The antibody Fv studied here covers a patch of loops and strands on a peptidoglycan DD-metalloendopeptidase family protein from Phenylobacterium sp. The patch centers on one loop that mixes a proline and a tyrosine with acidic and polar side chains.

Target sequence: REHEGVDYVATAGQTVTAPISGYVSKIGYAYPDDQTLRFVEIDNPALHLTARVFYVDPGVAVGDAVAIGHPIGAAHSLQQRYRGITDHVHLEIAEAGQKVDAQRLILARNETVPVEAAGD

Starting Fv: VH: QVQLQQSGAEVKKPGESLKISCKGSGYTFTDYFIGWVRQMPGKGLEWMGIIDPEDSNTRYSPSFQGQVTISADKSISTAYMQWSSLKASDTAMYYCARLDEIESKTRGYDYNLTIVIWGQGTMVTVSS VL: DIQMTQSPSTLSASVGDRVTITCRASQSIGNYLAWYQQKPGKAPKLLIYQATNLESGVPSRFSGSESGTEFTLTISSLQPDDFATYYCQQLSRGPFTFGQGTKLEIK

The two are predicted to dock like this:
Amino acid sequence: REHEGVDYVATAGQTVTAPISGYVSKIGYAYPDDQTLRFVEIDNPALHLTARVFYVDPGVAVGDAVAIGHPIGAAHSLQQRYRGITDHVHLEIAEAGQKVDAQRLILARNETVPVEAAGD
Amino acid sequence: QVQLQQSGAEVKKPGESLKISCKGSGYTFTDYFIGWVRQMPGKGLEWMGIIDPEDSNTRYSPSFQGQVTISADKSISTAYMQWSSLKASDTAMYYCARLDEIESKTRGYDYNLTIVIWGQGTMVTVSS
Amino acid sequence: DIQMTQSPSTLSASVGDRVTITCRASQSIGNYLAWYQQKPGKAPKLLIYQATNLESGVPSRFSGSESGTEFTLTISSLQPDDFATYYCQQLSRGPFTFGQGTKLEIK
């Protein structure tokens, strides 16, 4: 039932980074009725990977090249939509067009967690 | 040319079902959200809900939740609004609208959604 | 829900007048505000997006402004073609509510 992705606790305004290298292919909306809850999509055709990082205020544009760990924006507060929920970013990864277990894939590939630890 | 073509006017009785359509042409249908707006005779515009045709993610205004069904068939570039049992109070003009991404003037990294393209409207009349 | 309070509900003015229509949001909506013109029997037409930006093809006598949660649409010199009903809409978060509308009547 849970959306096939991984949640990372993040304070509003916290730097969010690219979980894979590639190109920003889309800046979209988590919900069609909320312009403040965005996602950044990164496409890596060579690896057949696409990542979406949700609940981020974008700091990159479509067409930008990004490396793992490159800042892509800042975490956006979820309190207006989900009062009382712990603020977080949400990561989904698709491999060859199929959603995959993002946490397992990130750990297996030694890829960066999309939020920086405090003080980075 | 980008168009939203809505199905024709409907005259119905209370209790009947109805499905009206909104066909997008001249663009990639799944790239844009489709919203629905009601206008009762002589009244203002009311937001009903919105759908992302790519994955059928749908959100309703609370006043319309459970009252109508918004859906899309991306294979024929068409969004729908459906009532299972019409009421006289459903008499209104119904518009579909495409939400266009317009580059933010304050940030070159971001886009704001705004309605630019409207369908011509479908008049639905429900009377005994 | 975010309410949009639009005023006045009816406005009478003469050709050449400067007119101003106001919408107030019940919560902060940033610049996620659009203005529409609607003539009888027709779909609404976008005039202003992002609170202050003129849509392509709209005459330059139309302008929008914002201050906090208060938004205005101004027509600097009213023309006969401007007889219509005007709506604001907030597009920050759902439901994407409209103001009640302002019917602009040309004397």
């Amino acid at each position: 039932r849970e959306h096939e992705g991984v949640d990372y606790v993040a304070t509003a305004g916290q730097t969010v980074t690219a979980p894979i290298s590639g190109y920003v292919s889309k800046i979209g909306y988590a919900y069609p009725d909320d312009q403040t809850l965005r996602f950044v999509e990164i496409d890596n055709p060579a690896l057949h990977l696409t990542a979406r990082v949700f609940y981020v205020d974008p700091g990159v544009a479509v067409g930008d090249a990004v490396a793992i760990g490159h800042p892509i924006g800042a975490a956006h507060s979820l309190q207006q939509r989900y009062r009382g929920i712990t603020d977080h970013v949400h990561l989904e990864i698709a491999e060859a067009g199929q959603k995959v277990d993002a946490q397992r894939l990130i750990l297996a590939r030694n890829e960066t967690v999309p939020v920086e630890a405090a003080g980075d | 040319q980008v168009q939203l073509q809505q199905s024709g006017a409907e005259v119905k009785k209370p209790g009947e079902s109805l499905k009206i359509s909104c066909k997008g042409s001249g663009y990639t249908f799944t790239d844009y959200f489709i919203g629905w707006v009601r206008q009762m005779p002589g009244k203002g515009l009311e937001w009903m809900g919105i759908i992302d045709p790519e994955d059928s993610n749908t959100r309703y205004s609370p006043s319309f939740q459970g009252q109508v069904t918004i859906s899309a068939d991306k294979s024929i570039s068409t969004a729908y609004m459906q009532w299972s049992s019409l009421k006289a109070s459903d008499t209104a003009m119904y518009y579909c609208a495409r939400l266009d991404e317009i580059e933010s003037k304050t940030r070159g990294y971001d886009y704001n959604l705004t309605i630019v393209i409207w369908g011509q409207g479908t008049m639905v009349t429900v009377s005994s | 829900d975010i309410q949009m309070t639009q005023s006045p509900s009816t406005l009478s003015a003469s050709v050449g007048d400067r007119v101003t229509i106001t919408c107030r949001a019940s919560q902060s909506i940033g610049n996620y505000l659009a203005w529409y013109q609607q003539k009888p029997g027709k779909a609404p037409k976008l005039l202003i997006y992002q609170a202050t930006n003129l849509e392509s093809g709209v005459p330059s006598r139309f302008s929008g402004s914002e201050s906090g949660t208060e938004f205005t649409l101004t027509i600097s010199s009213l023309q006969p073609d401007d007889f219509a009903t005007y709506y604001c809409q907030q597009l920050s978060r759902g439901p994407f509510t409209f103001g009640q509308g302002t019917k602009l009547e040309i004397k």

All structures and binding outcomes here are computed, and none comes from an experiment. Residues are numbered sequentially along each chain, not by an antibody scheme. Each variant is compared with the template, the best design so far, which is initially the starting Fv.

## Variant 1: CDR-H2 and CDR-L3

Heavy-chain N57K is paired with light-chain G94F. In the template, N57 rests against target P32, and G94 makes a backbone-to-backbone hydrogen bond with target D33.

The pair is predicted to destabilize the complex severely, and no reliable pose emerges. Phenylalanine may crowd the close backbone approach that glycine allows, but the lysine could also be responsible.

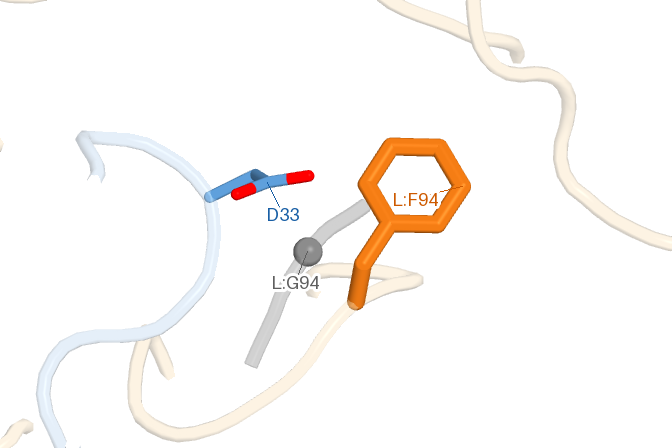
Light-chain G94F beside target D33, with the old side chain gray, the new one orange and the target blue. Here and below, any dashes link polar atoms that lie close in one sampled model; only those that persist from model to model count as bonds in the text.

## Variant 2: CDR-H3 and CDR-L3

Heavy-chain D110E lengthens a side chain that forms a salt bridge with target R38. Light-chain S92D adds charge where the backbone bonds to that of target Q35.

Predicted affinity falls sharply, leaving the binding mode uncertain. An aspartate may be unwelcome near the target's acidic D33 and D34, though its effect cannot be separated from the glutamate's.

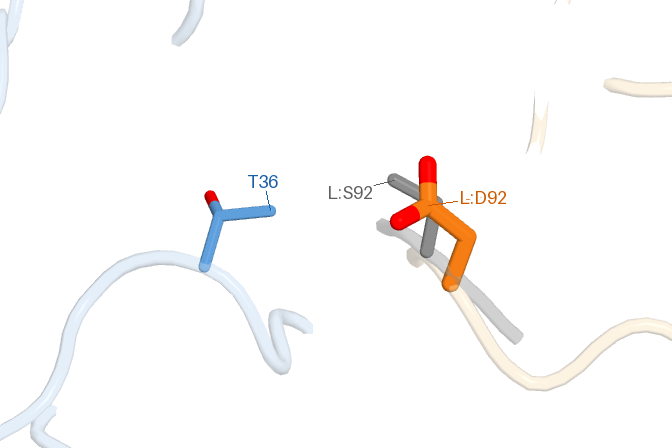
Light-chain S92D with target T36.

## Variant 3: CDR-H2

Heavy-chain I50M replaces an isoleucine lying against target P32 and D33.

The mutation badly compromises predicted affinity, and the Fv cannot be placed with confidence. Methionine is also hydrophobic, so the fit probably depends on isoleucine's compact, branched shape.

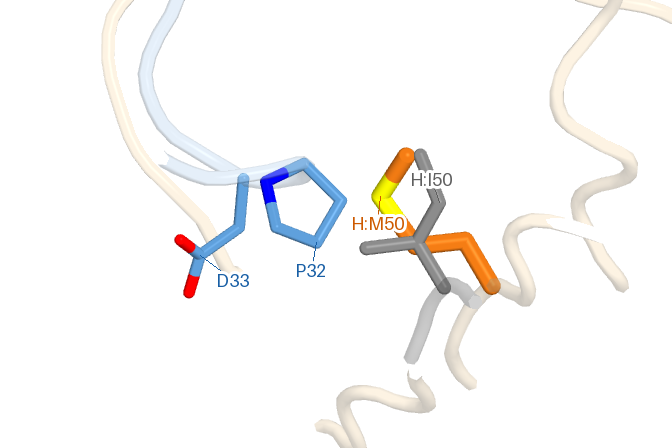
Heavy-chain I50M with target P32 and D33.

## Variant 4: CDR-L3

Light-chain L91F alters a residue that hydrogen-bonds to target Q35 through its backbone.

Modelled binding is greatly impaired, with no dependable pose. Phenylalanine has the same backbone groups, but its ring may push them out of position.

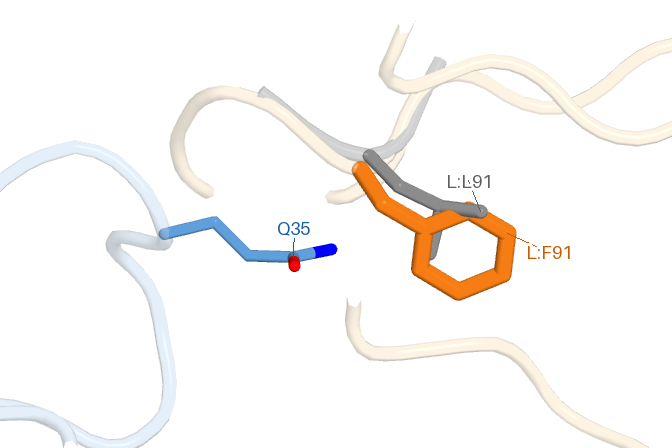
Light-chain L91F with target Q35.

## Variant 5: CDR-H2

Heavy-chain I50Y puts an aromatic ring in place of the isoleucine touching target P32 and D33.

The Fv is expected to bind far less tightly, and its placement is unresolved. As with methionine, a longer side chain may not fit against the target loop.

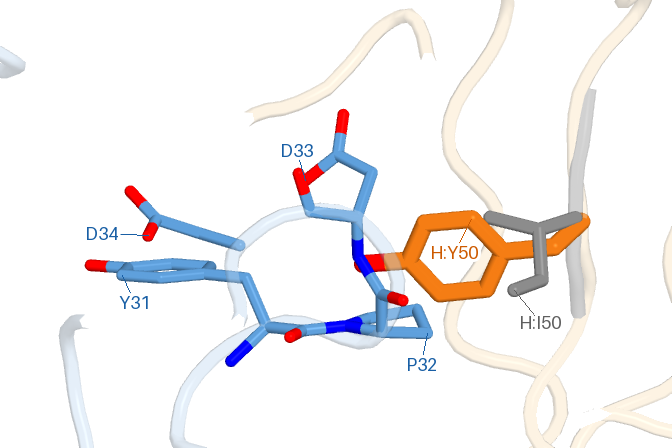
Heavy-chain I50Y, laid onto the template's pose, with target Y31, P32, D33 and D34.

## Variant 6: both chains

Heavy-chain I50F/Y109L/Y111E accompanies light-chain Y32W. In the template, I50 touches target P32 and D33, Y109 covers target G59, V60 and A61, and the Y111 backbone bonds to target Y29 and R38. Light-chain Y32 leans on target Q35.

Computed affinity decreases steeply, and no trustworthy complex results. Given the earlier replacements of I50, I50F is a plausible cause, but the others may contribute. The starting Fv remains the template.

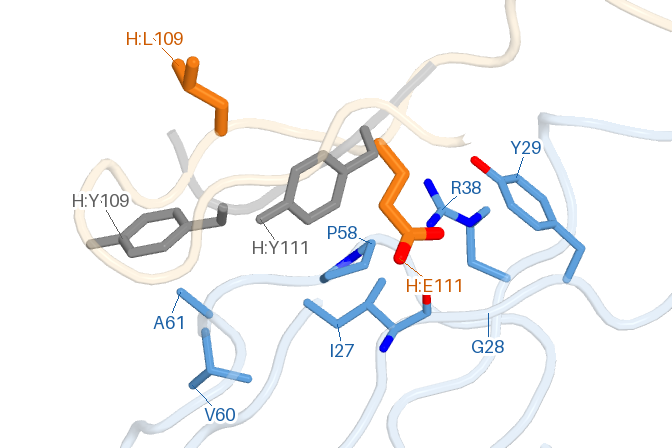
Heavy-chain Y109L/Y111E, laid onto the template's pose, with target residues including Y29, R38, V60 and A61.

## Variant 7: CDR-L3

Light-chain S92I changes the serine whose backbone pairs with that of target Q35.

The mutation is predicted to stabilize the complex. Isoleucine keeps the backbone bond and adds packing against target T36. Threonine's methyl group offers a small nonpolar surface, which plausibly suits isoleucine better than serine or the aspartate tried earlier. This variant becomes the template.

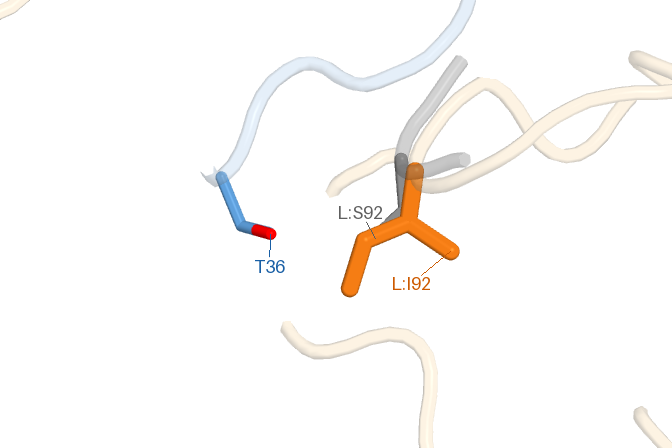
Light-chain S92I with target T36.

## Variant 8: CDR-H2 and CDR-H3

Heavy-chain R59K/L113M makes two conservative swaps. R59 touches target P32 and D33, near the like charge of target R81. L113 lies against target Y29 and Q35, with a backbone bond to the latter.

Predicted affinity holds about steady. Both new residues reproduce the old contacts, and lysine still puts a positive charge near target R81, which may explain why little changes. Neither mutation is kept.

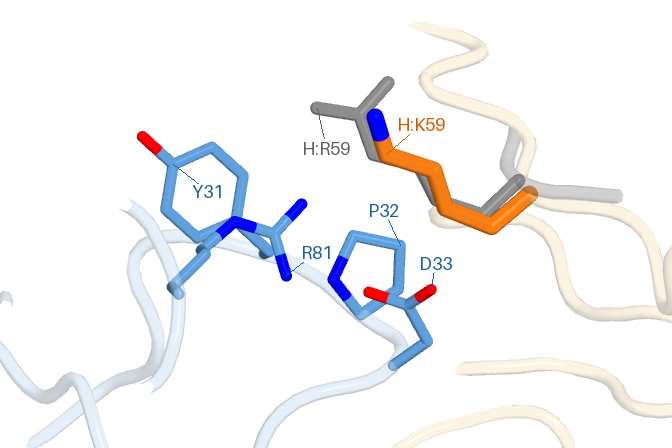
Heavy-chain R59K with target Y31, P32, D33 and R81.

## Variant 9: both chains

Heavy-chain F33Y joins light-chain Y32R/R93P/G94L. Heavy-chain F33 normally contacts target Y29 and P32. In the light chain, Y32 touches target Q35, R93 touches target D34 and Q80, and G94 bonds to the backbone of target D33.

Together they compromise predicted affinity, and the Fv adopts a different pose. Heavy-chain Y33 now meets target V62. Light-chain R32 forms a salt bridge with target D43, P93 touches target Y23, and L94 packs and backbone-bonds with target G63. These contacts apparently fail to compensate for losing the original hold on the loop.

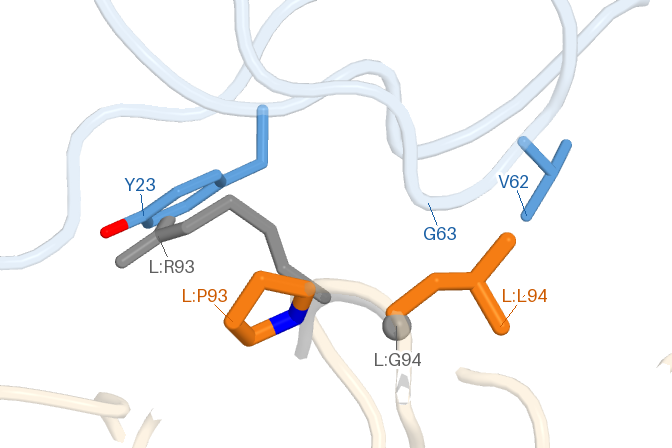
Light-chain R93P/G94L, with the old binder laid onto the new pose, near target Y23, V62 and G63.

## Variant 10: both chains

Heavy-chain F33W/Y109F is combined with light-chain L91T/R93N. The outgoing heavy-chain residues touch target Y29 and P32 (F33) and G59 to A61 (Y109). The light-chain pair engages target Q35 (L91) and D34 and Q80 (R93).

Binding is predicted to be heavily impaired, with no convincing arrangement of the complex. Several contacts around the central loop are probably disturbed at once, so no single mutation can be blamed.

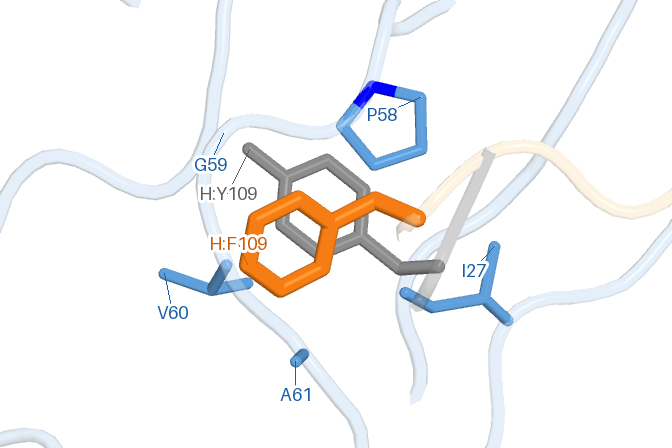
Heavy-chain Y109F with target I27, P58, G59, V60 and A61.

## Variant 11: CDR-H2 and CDR-H3

Heavy-chain N57D/Y109N changes the asparagine beside target P32 and the tyrosine spanning target G59 to A61.

This Fv is expected to bind more tightly. D57 still touches target P32, while N109 reaches only target A61. Aspartate preserves asparagine's shape and might complement the positive charge of nearby heavy-chain R59, but the target contacts do not explain the gain. Both mutations enter the template.

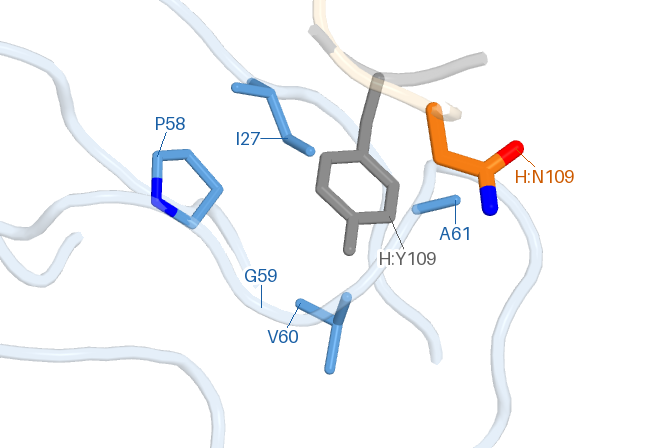
Heavy-chain Y109N with target I27, P58, G59, V60 and A61.

## Variant 12: CDR-H3

Heavy-chain Y111T shrinks a residue whose backbone bonds to target Y29 and R38.

Computed affinity is roughly maintained. Threonine retains the bond to Y29 and loses the one to R38. The ring seems dispensable, consistent with a position that works mainly through its backbone. The template keeps its tyrosine.

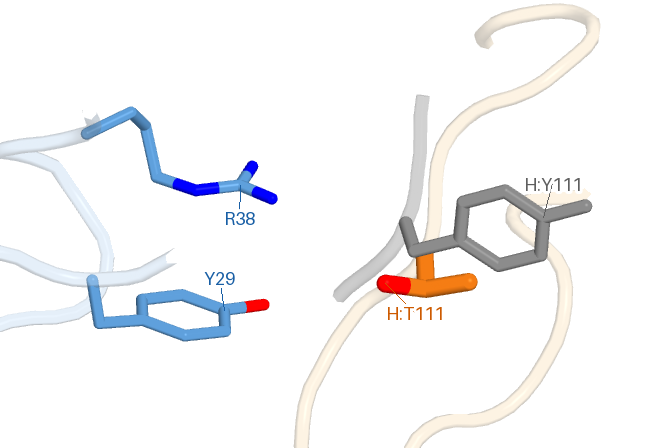
Heavy-chain Y111T with target Y29 and R38.

## Variant 13: CDR-H3

Heavy-chain G108P replaces a glycine that has no lasting contact with the target.

Predicted stability of the complex is essentially unchanged. Proline also stays clear of the target, and any stiffening of the loop brings no evident benefit. It is not carried forward.

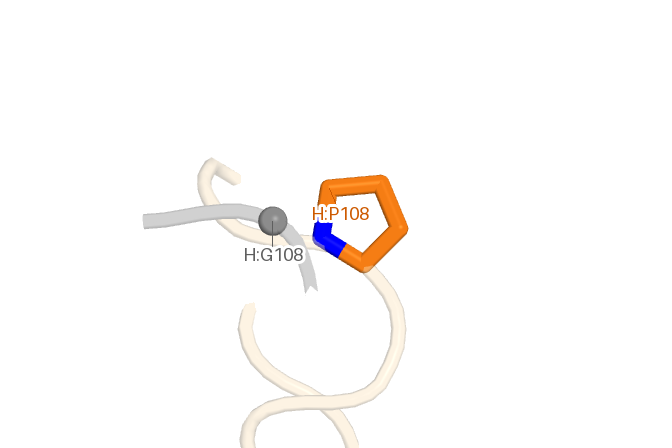
Heavy-chain G108P, with no target residue close enough to be drawn.

## Variant 14: CDR-H3

Heavy-chain I102F/D110N/Y111T/N112R remodels the loop. I102 has no persistent target contact, D110 pairs with target R38, the Y111 backbone bonds to target Y29 and R38, and N112 grazes target Y29 and Q35.

Predicted affinity rises. F102 remains off the target, and R112 brushes the same residues as before. N110 gives up the salt bridge and only skims target R38 and P58. T111 loses the bond to Y29 but engages R38 through both backbone and side chain. Since Y111T alone is about neutral, the gain likely depends on the accompanying mutations, perhaps through a reshaped loop. The whole set is kept.

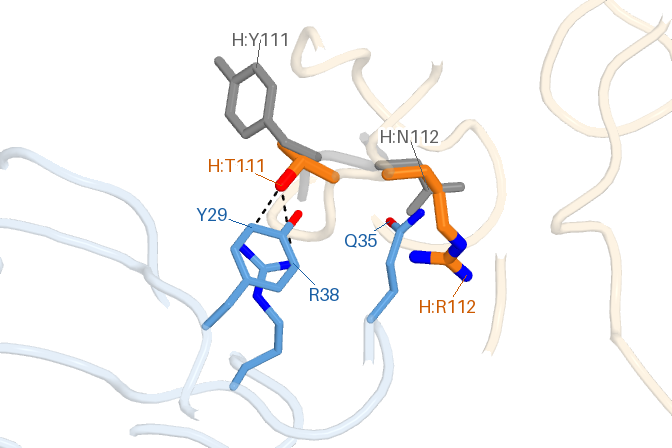
Heavy-chain Y111T/N112R with target Y29, Q35 and R38.

## What the predictions favor

Variant 14 is the best design overall, with a confidently modelled interface and far better predicted binding than the starting Fv. It carries heavy-chain N57D/I102F/Y109N/D110N/Y111T/N112R and light-chain S92I.

Final Fv: VH: QVQLQQSGAEVKKPGESLKISCKGSGYTFTDYFIGWVRQMPGKGLEWMGIIDPEDSDTRYSPSFQGQVTISADKSISTAYMQWSSLKASDTAMYYCARLDEFESKTRGNNTRLTIVIWGQGTMVTVSS VL: DIQMTQSPSTLSASVGDRVTITCRASQSIGNYLAWYQQKPGKAPKLLIYQATNLESGVPSRFSGSESGTEFTLTISSLQPDDFATYYCQQLIRGPFTFGQGTKLEIK

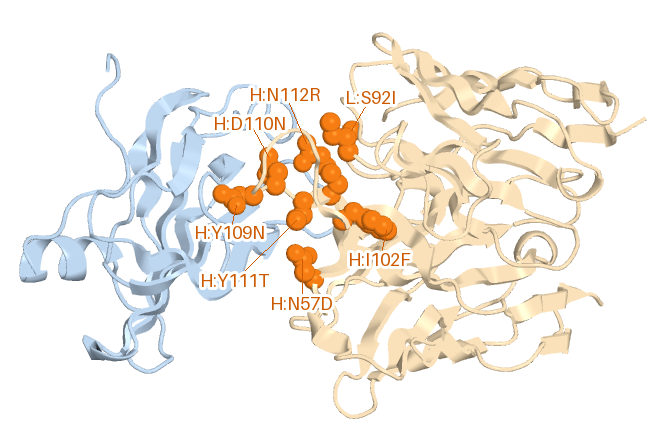
The final complex, with the target pale blue, the binder pale orange and side chains that differ from the start as orange spheres.

The predictions favor a close fit around the target from Y29 to T36. Heavy-chain F33, I50 and L113 and light-chain Y32 and F96 supply aliphatic and aromatic packing. The backbones of light-chain L91, I92 and G94 hydrogen-bond to target Q35 or D33, and light-chain R93 bonds to target Q80. The clearest single gain is a branched, nonpolar side chain at light-chain 92, against target T36.

The target's basic residues take acidic or polar partners. In the final model, heavy-chain E54 pairs with target K26, while heavy-chain E101 and T111 engage target R38. With these mutations combined, heavy-chain 109 to 111 can all be small, uncharged and polar.

The changes to avoid are longer or aromatic side chains at heavy-chain 50 and a ring at light-chain 91. Replacing light-chain G94 or heavy-chain F33, or placing an acid at light-chain 92, also looks risky, although that evidence comes only from combined mutations.